Side-chain swaps in a minibinder against a Peptoniphilus GNAT-family acetyltransferase

Target acetyltransferase: MELRLAREYDREIILKIYDDGSRKLKSLGLDQWQGHDKPNLDNFKKLIENKNIFVLENDGKVVSTVIIYDYDIDYENNLDGTWKSPRPYVALHRIGTLESERKKGYGRRVIEMSESYAKENNFKSVRIDTHRGNKDMQRLLSSLSYKYVGIVYLGGKNERLAFEKVL

Starting 89-residue binder: SLVELARMSHEELVARLRELGRIMATPAGRRARRGSRRGQRGSGLLDQQLDEFEAAERRASSRAEQALEKGDMDAYALLEAALQEVRQQ

Folding the sequences together gives this model.
């Protein structure tokens, strides 16, 4: 099992993961990843060039994806609360698992391997946000020892619960 | 030093990117970049500066893409101006 940089040939599987995630969130009554807010790969070449987009591969199959940034403007400017650790941090975004591969622990593993990536590169913490209605992600983050640090307003508007784990 | 880039504000990152870009534009810097593209990267100061330059460029590009997505046009303009400058050298 490997967390690796995405390549151009991963485009279709990542888009499928985003479609699967959009449907799951809609089925939970959440407005994340709907319409204009739905993740896309219009800037995929840039995400690859900048080494920001990863896939979790198990036995040659891509099962999950994550975007890893080392700076997030909403986390810098729009938190109502206090981060536990200053820079340098990584922010994890667009975490998703193929619908057919859910409930096999891959959501947990992609976060754990992102933590290992951050620690190996001497980052001090990992920051993640999720919708207050996404109880599965909240339970997962709690089980991984993330701490609630406040409300972050994405784009200055959309409320999300913010979590941080100091490494 | 790579985590030092992650600590930087936009202005600090742009200043460092421009500084490294000037170093990479010298004859020695251009030779190091050509050698690196051919898999001949050493471990000296100039090679370390090349590593940092590439990392700074990626980080500035990532921040510019985020700024554009969020409609922060002041940040986008600041970061993109520096990127265009160093890419033309």
């Amino acid at each position: 099992m490997e967390l690796r940089l995405a390549r151009e040939y991963d485009r279709e599987i990542i888009l499928k993961i985003y479609d699967d995630g959009s449907r799951k969130l809609k089925s939970l009554g959440l407005d994340q990843w709907q319409g204009h807010d739905k993740p896309n790969l219009d800037n995929f070449k840039k995400l690859i060039e900048n080494k920001n987009i990863f896939v979790l591969e198990n036995d040659g199959k891509v099962v999950s994806t994550v975007i890893i940034y080392d700076y997030d403007i909403d986390y810098e400017n729009n938190l109502d609360g206090t981060w536990k650790s200053p820079r340098p941090y990584v922010a994890l975004h667009r975490i998703g698992t193929l619908e057919s591969e859910r409930k096999k622990g891959y959501g947990r593993r992609v976060i754990e391997m992102s933590e290992s990536y951050a620690k190996e590169n001497n980052f001090k913490s990992v920051r993640i946000d999720t919708h207050r209605g996404n109880k599965d992600m909240q339970r997962l983050l709690s089980s991984l020892s993330y701490k609630y640090v406040g409300i972050v307003y994405l784009g200055g508007k959309n409320e999300r619960l913010a979590f941080e784990k100091v490494l | 030093s790579l985590v030092e880039l992650a600590r930087m504000s936009h202005e600090e990152l742009v200043a460092r990117l421009r500084e490294l870009g000037r170093i990479m534009a010298t004859p020695a810097g251009r030779r190091a970049r050509r050698g690196s593209r051919r898999g001949q990267r050493g471990s000296g100061l100039l090679d370390q500066q090349l590593d940092e330059f590439e990392a700074a460029e990626r980080r500035a590009s990532s921040r510019a893409e985020q700024a554009l997505e969020k409609g922060d046009m002041d940040a986008y303009a600041l970061l993109e101006a520096a990127l265009q400058e160093v890419r033309q050298q």

The site centres on target Tyr69 to Asp74, a stretch of aromatic, aliphatic and acidic side chains. Binder helix 4 lies along it and reaches target Lys46 and Asn50 to Asn52, while helix 1 meets the target loops bearing Arg87, Pro88 and Asn122. All structures and binding outcomes here come from computation, not measurement.

Each variant is made from the best design so far, the incumbent, and compared with it. Residues belong to the binder unless marked as the target's.

1. Arg7Tyr, Met8Gln and Asp72Leu are predicted to underperform the starting design by far. In helix 1, Arg7 packs against target Arg87 and Pro88 and makes a backbone hydrogen bond to the former, whereas the two loop residues only graze the target. The variant cannot be placed reliably, so disruption at position 7 is only a plausible cause.

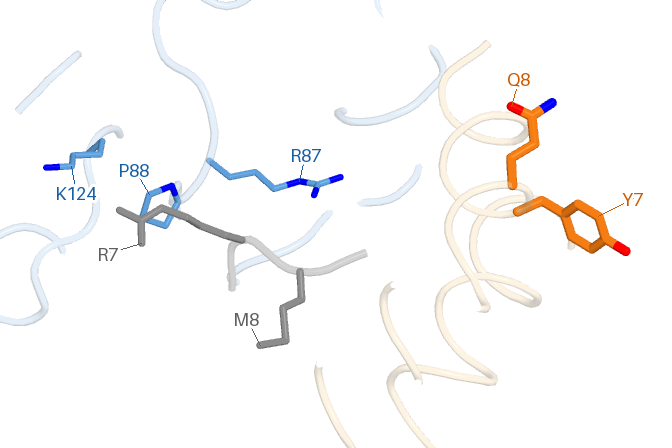
Arg7Tyr and Met8Gln, overlaid on the earlier pose near target Arg87, Pro88 and Lys124, with old side chains gray, new ones orange and target residues blue. Only one of the repeated predictions is pictured each time, with dashes for its possible hydrogen bonds; only those that persist from model to model count as bonds in the text.

2. With Arg7Pro, Arg59Lys and Ser61Gly, the binder is expected to bind far less strongly. In helix 4 of the incumbent, Arg59 forms a salt bridge with target Asp70, and Ser61 hydrogen-bonds to target Asn50. No dependable pose emerges; glycine lacks the hydroxyl, and both it and proline may destabilize their helices.

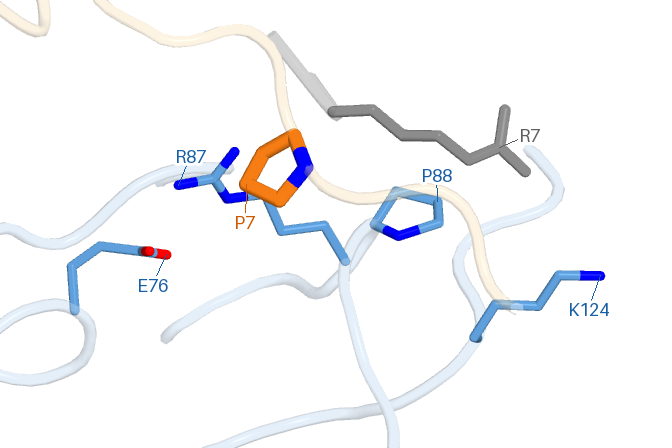
Arg7Pro, overlaid on the earlier pose near target Arg87 and Pro88.

3. For Ser9Asn, predicted binding improves, and the variant becomes the incumbent. This loop residue brushes target Arg87 before the swap and also target Tyr71 after it, while Arg7 stops packing against target Arg87. These small changes do not explain the gain.

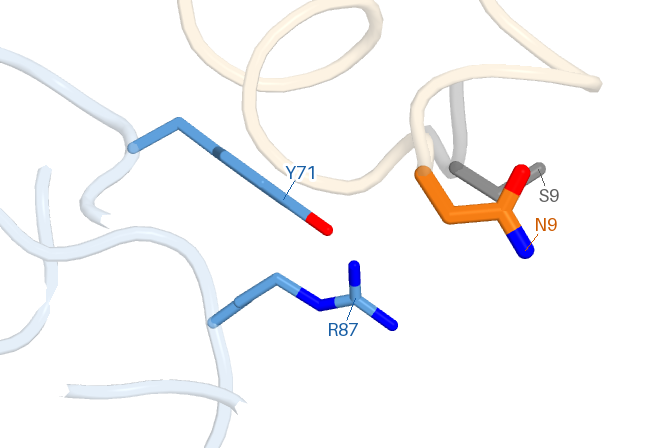
Ser9Asn beside target Tyr71 and Arg87.

4. Leu2Tyr, Ala6Lys and Arg59His rank far below the incumbent in predicted binding. Position 2 loses its packing on target Asn121. Lys6 leaves target Asp70 for target Pro88 and the Asn121 backbone, and Val3 loses that proline, suggesting crowding. His59 retains a hydrogen bond to target Asp70, but no salt bridge.

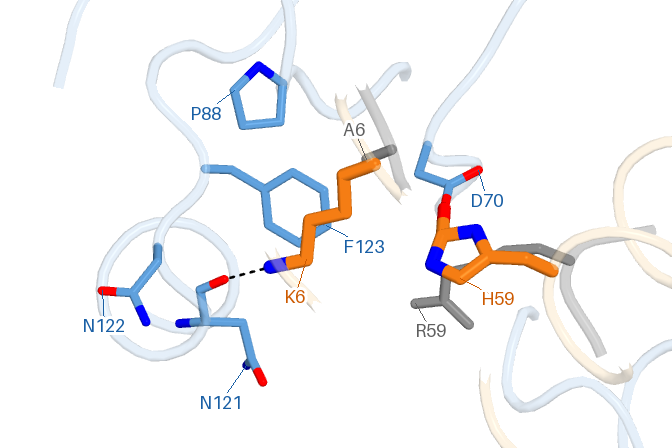
Ala6Lys and Arg59His with target Asp70, Pro88, Asn121 and Phe123.

5. If the incumbent takes His10Phe, Ser62Trp and Arg63Ile, it is predicted to bind much more weakly. His10 and Arg63 originally rest against target Tyr71, while Ser62 lies against target Asn50 and hydrogen-bonds to target Asn52. Tryptophan may be too large for that polar spot, but the variant has no trustworthy pose to confirm this.

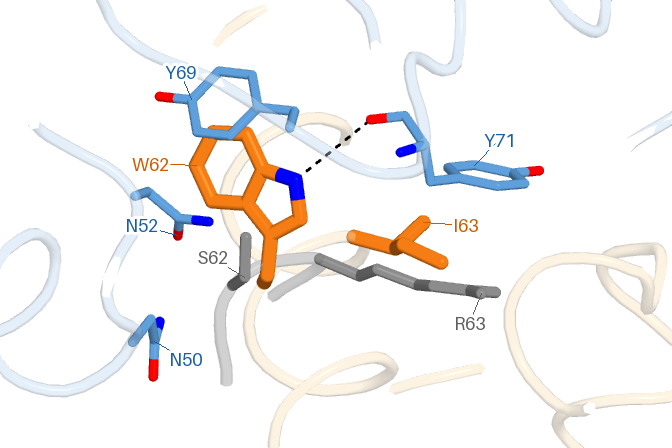
Ser62Trp and Arg63Ile with target Asn50, Asn52, Tyr69 and Tyr71.

6. For Val3Thr, Arg58His and Arg63Val, computed binding is greatly weakened. Thr3 loses valine's contacts with target Pro88, Asn122 and Phe123, and Ala6 moves from target Asp70 to Pro88. His58 adds a hydrogen bond to the target Glu49 backbone, Val63 reaches target Ile73, and His10 bonds to target Tyr71. A shift of helix 1 may outweigh these gains.

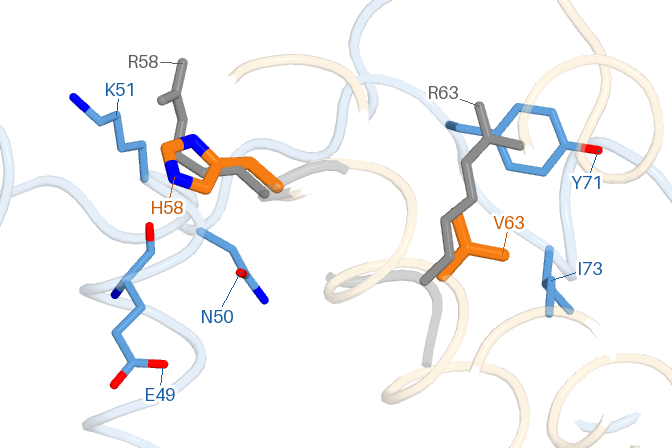
Arg58His and Arg63Val with target Glu49, Asn50, Lys51, Tyr71 and Ile73.

7. Arg7Gln, Arg59Phe and Lys70Gln are predicted to trail the incumbent by a wide margin. Gln7 preserves arginine's main contacts, but positions 59 and 70 give up salt bridges to target Asp70 and Asp74, keeping packing and a hydrogen bond respectively. Glu69 also loses its bridge to target Arg94. Although Arg63 now pairs with target Asp70, less positive charge probably suits this acidic stretch poorly.

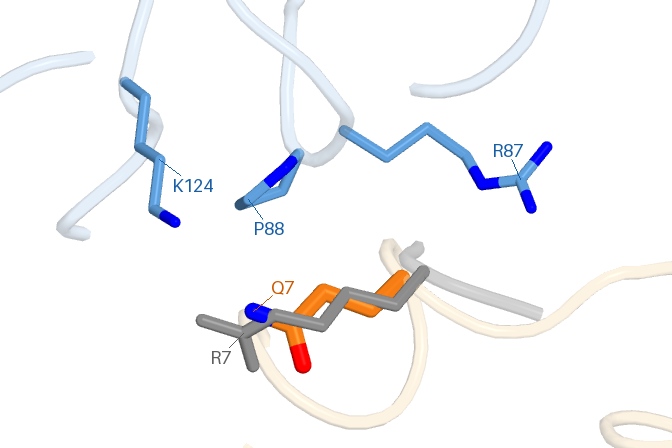
Arg7Gln near target Arg87, Pro88 and Lys124.

8. Edited by Arg7Lys, Arg63Met and Glu69Trp, the binder is expected to bind less strongly. Lys7 and Met63 keep their predecessors' main contacts, but Trp69 finds nothing to replace the salt bridge to target Arg94. Gln66 gains contact with target Ile73, while His10 and Ser62 lose packing on target Tyr71 and Asn50 respectively. Any of these losses could contribute.

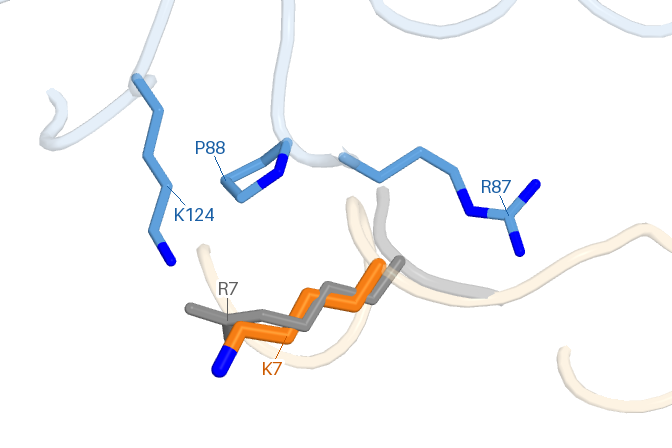
Arg7Lys near target Arg87, Pro88 and Lys124.

9. For Glu65Met, Leu68Glu and Ala75Thr, predicted binding improves, and all three carry forward. In helix 4, Glu65 pairs with target Lys46, whereas Met65 settles against target Asn43, Leu47 and Tyr69. Gln66 adds packing and a hydrogen bond to target Ile73, which Thr75 only skims; Glu68 makes no lasting contact. Methionine's flexible, nonpolar chain plausibly suits the leucine and tyrosine surface, though its effect is not isolated.

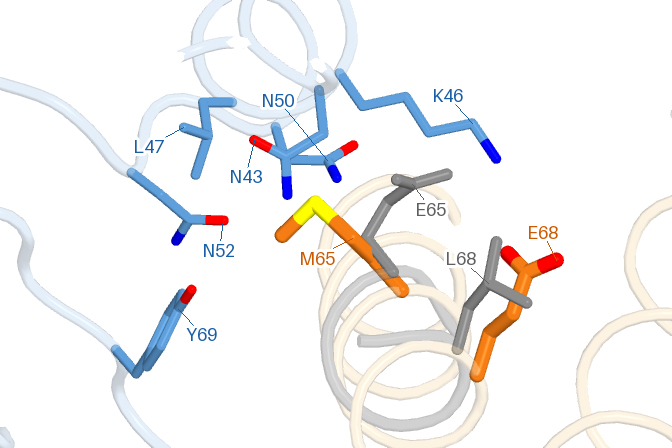
Glu65Met and Leu68Glu with target Asn43, Lys46, Leu47 and Tyr69.

10. Arg63Asp, Met65Glu and Gln66Leu fall far short of the incumbent in predicted binding. No reliable pose is found, so the reasons are inferred. Leucine cannot reproduce the hydrogen bonds from Gln66 to the backbone of target Tyr71 and Ile73, Glu65 gives up methionine's nonpolar surface, and Asp63 puts negative charge near an acidic loop.

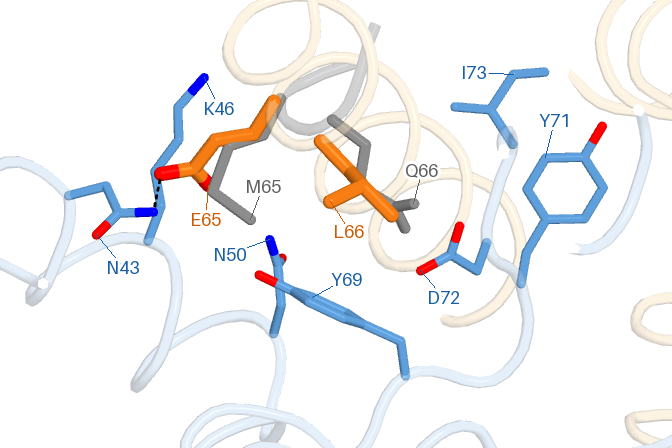
Met65Glu and Gln66Leu with target Lys46, Tyr69, Tyr71 and Ile73.

11. With Ser61His, Arg63Val and Gln66Tyr, the binder is predicted to bind far less tightly. His61 loses the hydrogen bond to target Asn50, while Val63 still meets target Tyr71. Tyr66 exchanges glutamine's bonds to the target backbone for bonds to target Asp72 and His93. Val3, Ala6 and Arg7 all lose contacts, suggesting that added bulk on helix 4 unseats helix 1.

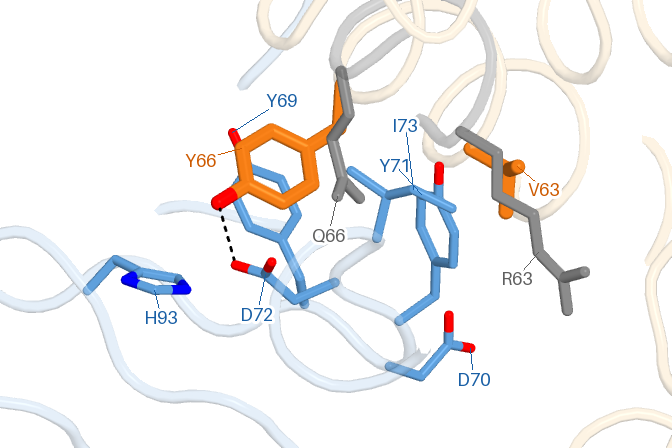
Gln66Tyr and Arg63Val with target Tyr69 to Ile73 and His93.

12. For Ala77Arg, computed binding is essentially unchanged, and the incumbent stays. Neither side chain at this helix 5 position engages the target steadily, which fits the neutral result.

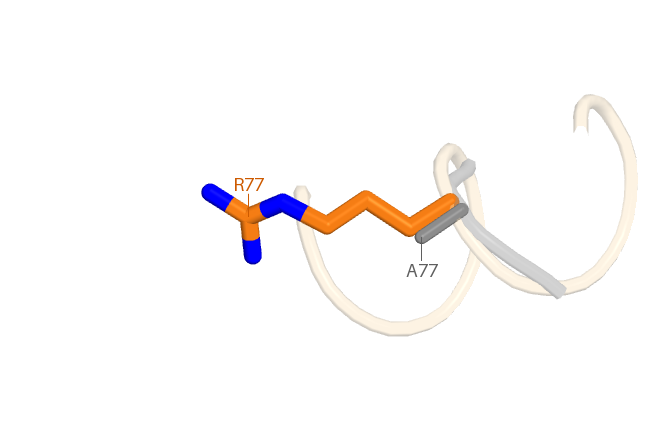
Ala77Arg, with no target residue near enough to draw.

13. Val3Thr, Glu4Tyr and Ala77Arg are predicted to outperform the incumbent, and all are retained. Thr3, similar to valine in shape, keeps the packing on target Pro88 and Phe123 and adds a hydrogen bond to the target Asn121 backbone. Tyr4 and Arg77 have no stable target partner. The new bond may help, but Thr3 loses contact in variant 6, so any benefit appears to depend on the surrounding sequence.

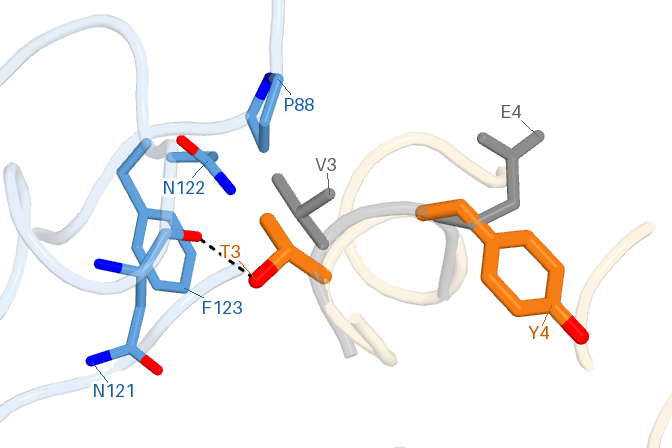
Val3Thr and Glu4Tyr with target Pro88, Asn121, Asn122 and Phe123.

14. If Ala6Ile, Arg58Trp and Ser61Asp are introduced, binding is expected to be far weaker. In the incumbent, Ala6 sits against target Asp70, Arg58 lies along target Asn50 and Lys51, and Ser61 bonds to that asparagine. Extra bulk or an acid may spoil these close fits, although the variant's placement is uncertain.

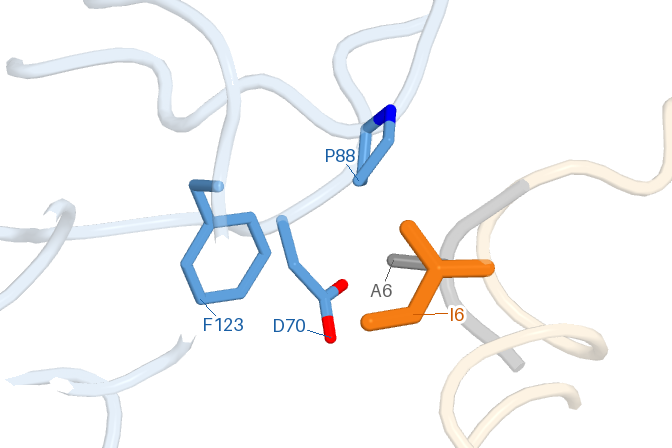
Ala6Ile with target Asp70, Pro88 and Phe123.

15. For Arg58Val, Ala67Lys and Asp72Pro, modelled binding drops sharply. Valine removes a like charge near target Lys51 but may be too short to replace arginine's packing. Ala67 and Asp72 only graze target Ile73, yet a long lysine or a rigid loop proline could disturb that edge. Without a credible pose, the cause remains open.

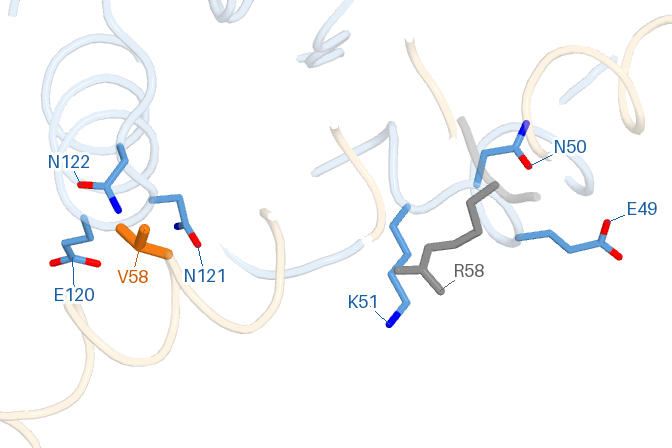
Arg58Val, overlaid on the earlier pose near target Glu49, Asn50 and Lys51.

16. Ser1Asn, Arg59Ser and Glu69Trp roughly match the incumbent in predicted binding and are not adopted. Position 1 stays peripheral, Ser59 loses the salt bridge to target Asp70, and Trp69 loses the hydrogen bond that Glu69 now makes to target Asn43. Both interactions seem dispensable here, which cautions against blaming earlier declines on positions 59 or 69 alone.

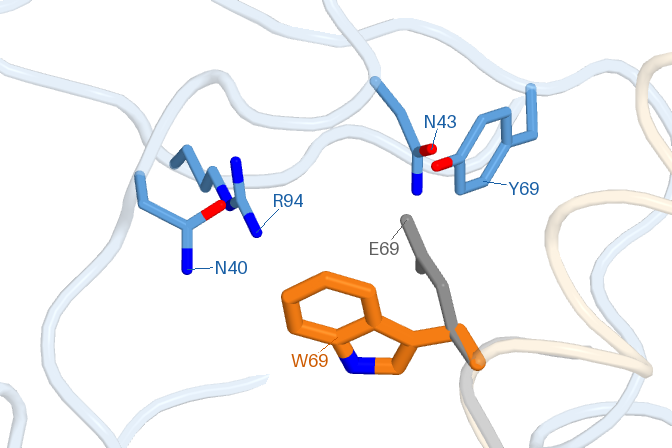
Glu69Trp with target Asn40, Asn43, Tyr69 and Arg94.

17. With Arg7Tyr, His10Tyr and Ala67Thr, the binder is predicted to bind much less strongly. The swaps alter residues that meet target Arg87 and Pro88, target Tyr71 and, faintly, target Ile73. As in variant 1, Tyr7 accompanies an unresolved pose, suggesting that its rigid ring fits poorly, though it is never tested alone.

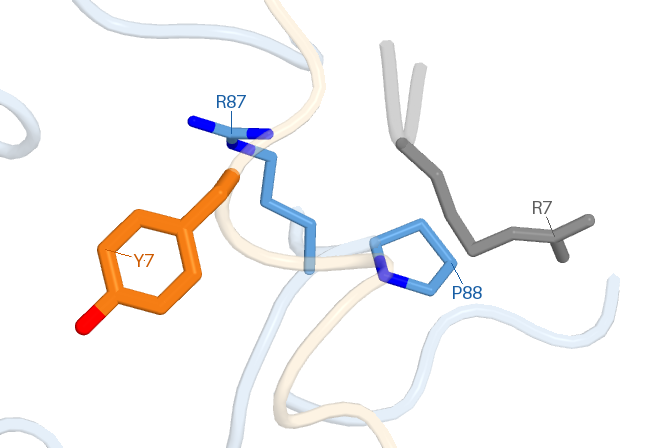
Arg7Tyr, overlaid on the earlier pose near target Arg87 and Pro88.

The best design is variant 13, which carries Val3Thr, Glu4Tyr, Ser9Asn, Glu65Met, Leu68Glu, Ala75Thr and Ala77Arg. Its interface is modelled with confidence, and its predicted binding is far better than that of the start.

Final binder: SLTYLARMNHEELVARLRELGRIMATPAGRRARRGSRRGQRGSGLLDQQLDEFEAAERRASSRAMQAEEKGDMDTYRLLEAALQEVRQQ

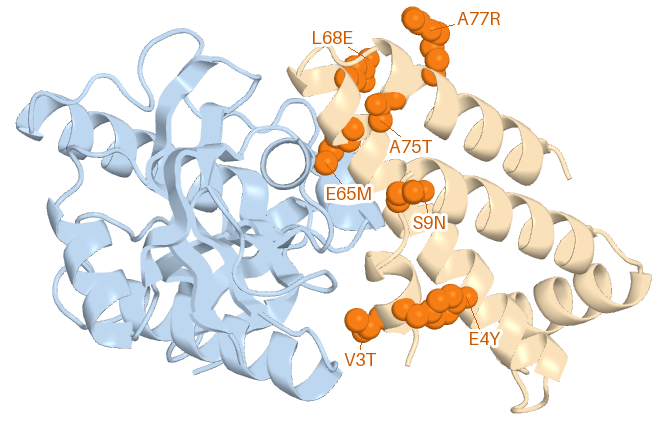
The final complex, with the target pale blue, the binder pale orange and side chains that differ from the start as orange spheres.

On helix 1, the predictions favor compact side chains beside one long one: threonine at 3 against target Pro88, Asn121 and Phe123, alanine at 6 against target Asp70, and arginine at 7 along target Arg87 and Pro88. Asparagine is preferred to serine at 9, for unclear reasons.

On helix 4, they favor nonpolar methionine at 65 against target Leu47 and Tyr69, glutamine at 66 to bond to the target backbone, and small hydroxyls at 61 and 62 for target Asn50 and Asn52. The favored design also keeps Arg58 along target Asn50 and Lys51, His10 and Arg63 on target Tyr71, and Lys70 paired with target Asp74.

Positions 1, 59, 69 and 77 appear tolerant. The predictions disfavor added bulk at 6, 61 or 62, tyrosine or proline at 7, and replacement of Arg58, Arg63 or Gln66, although each of these cautions rests on swaps made in combination.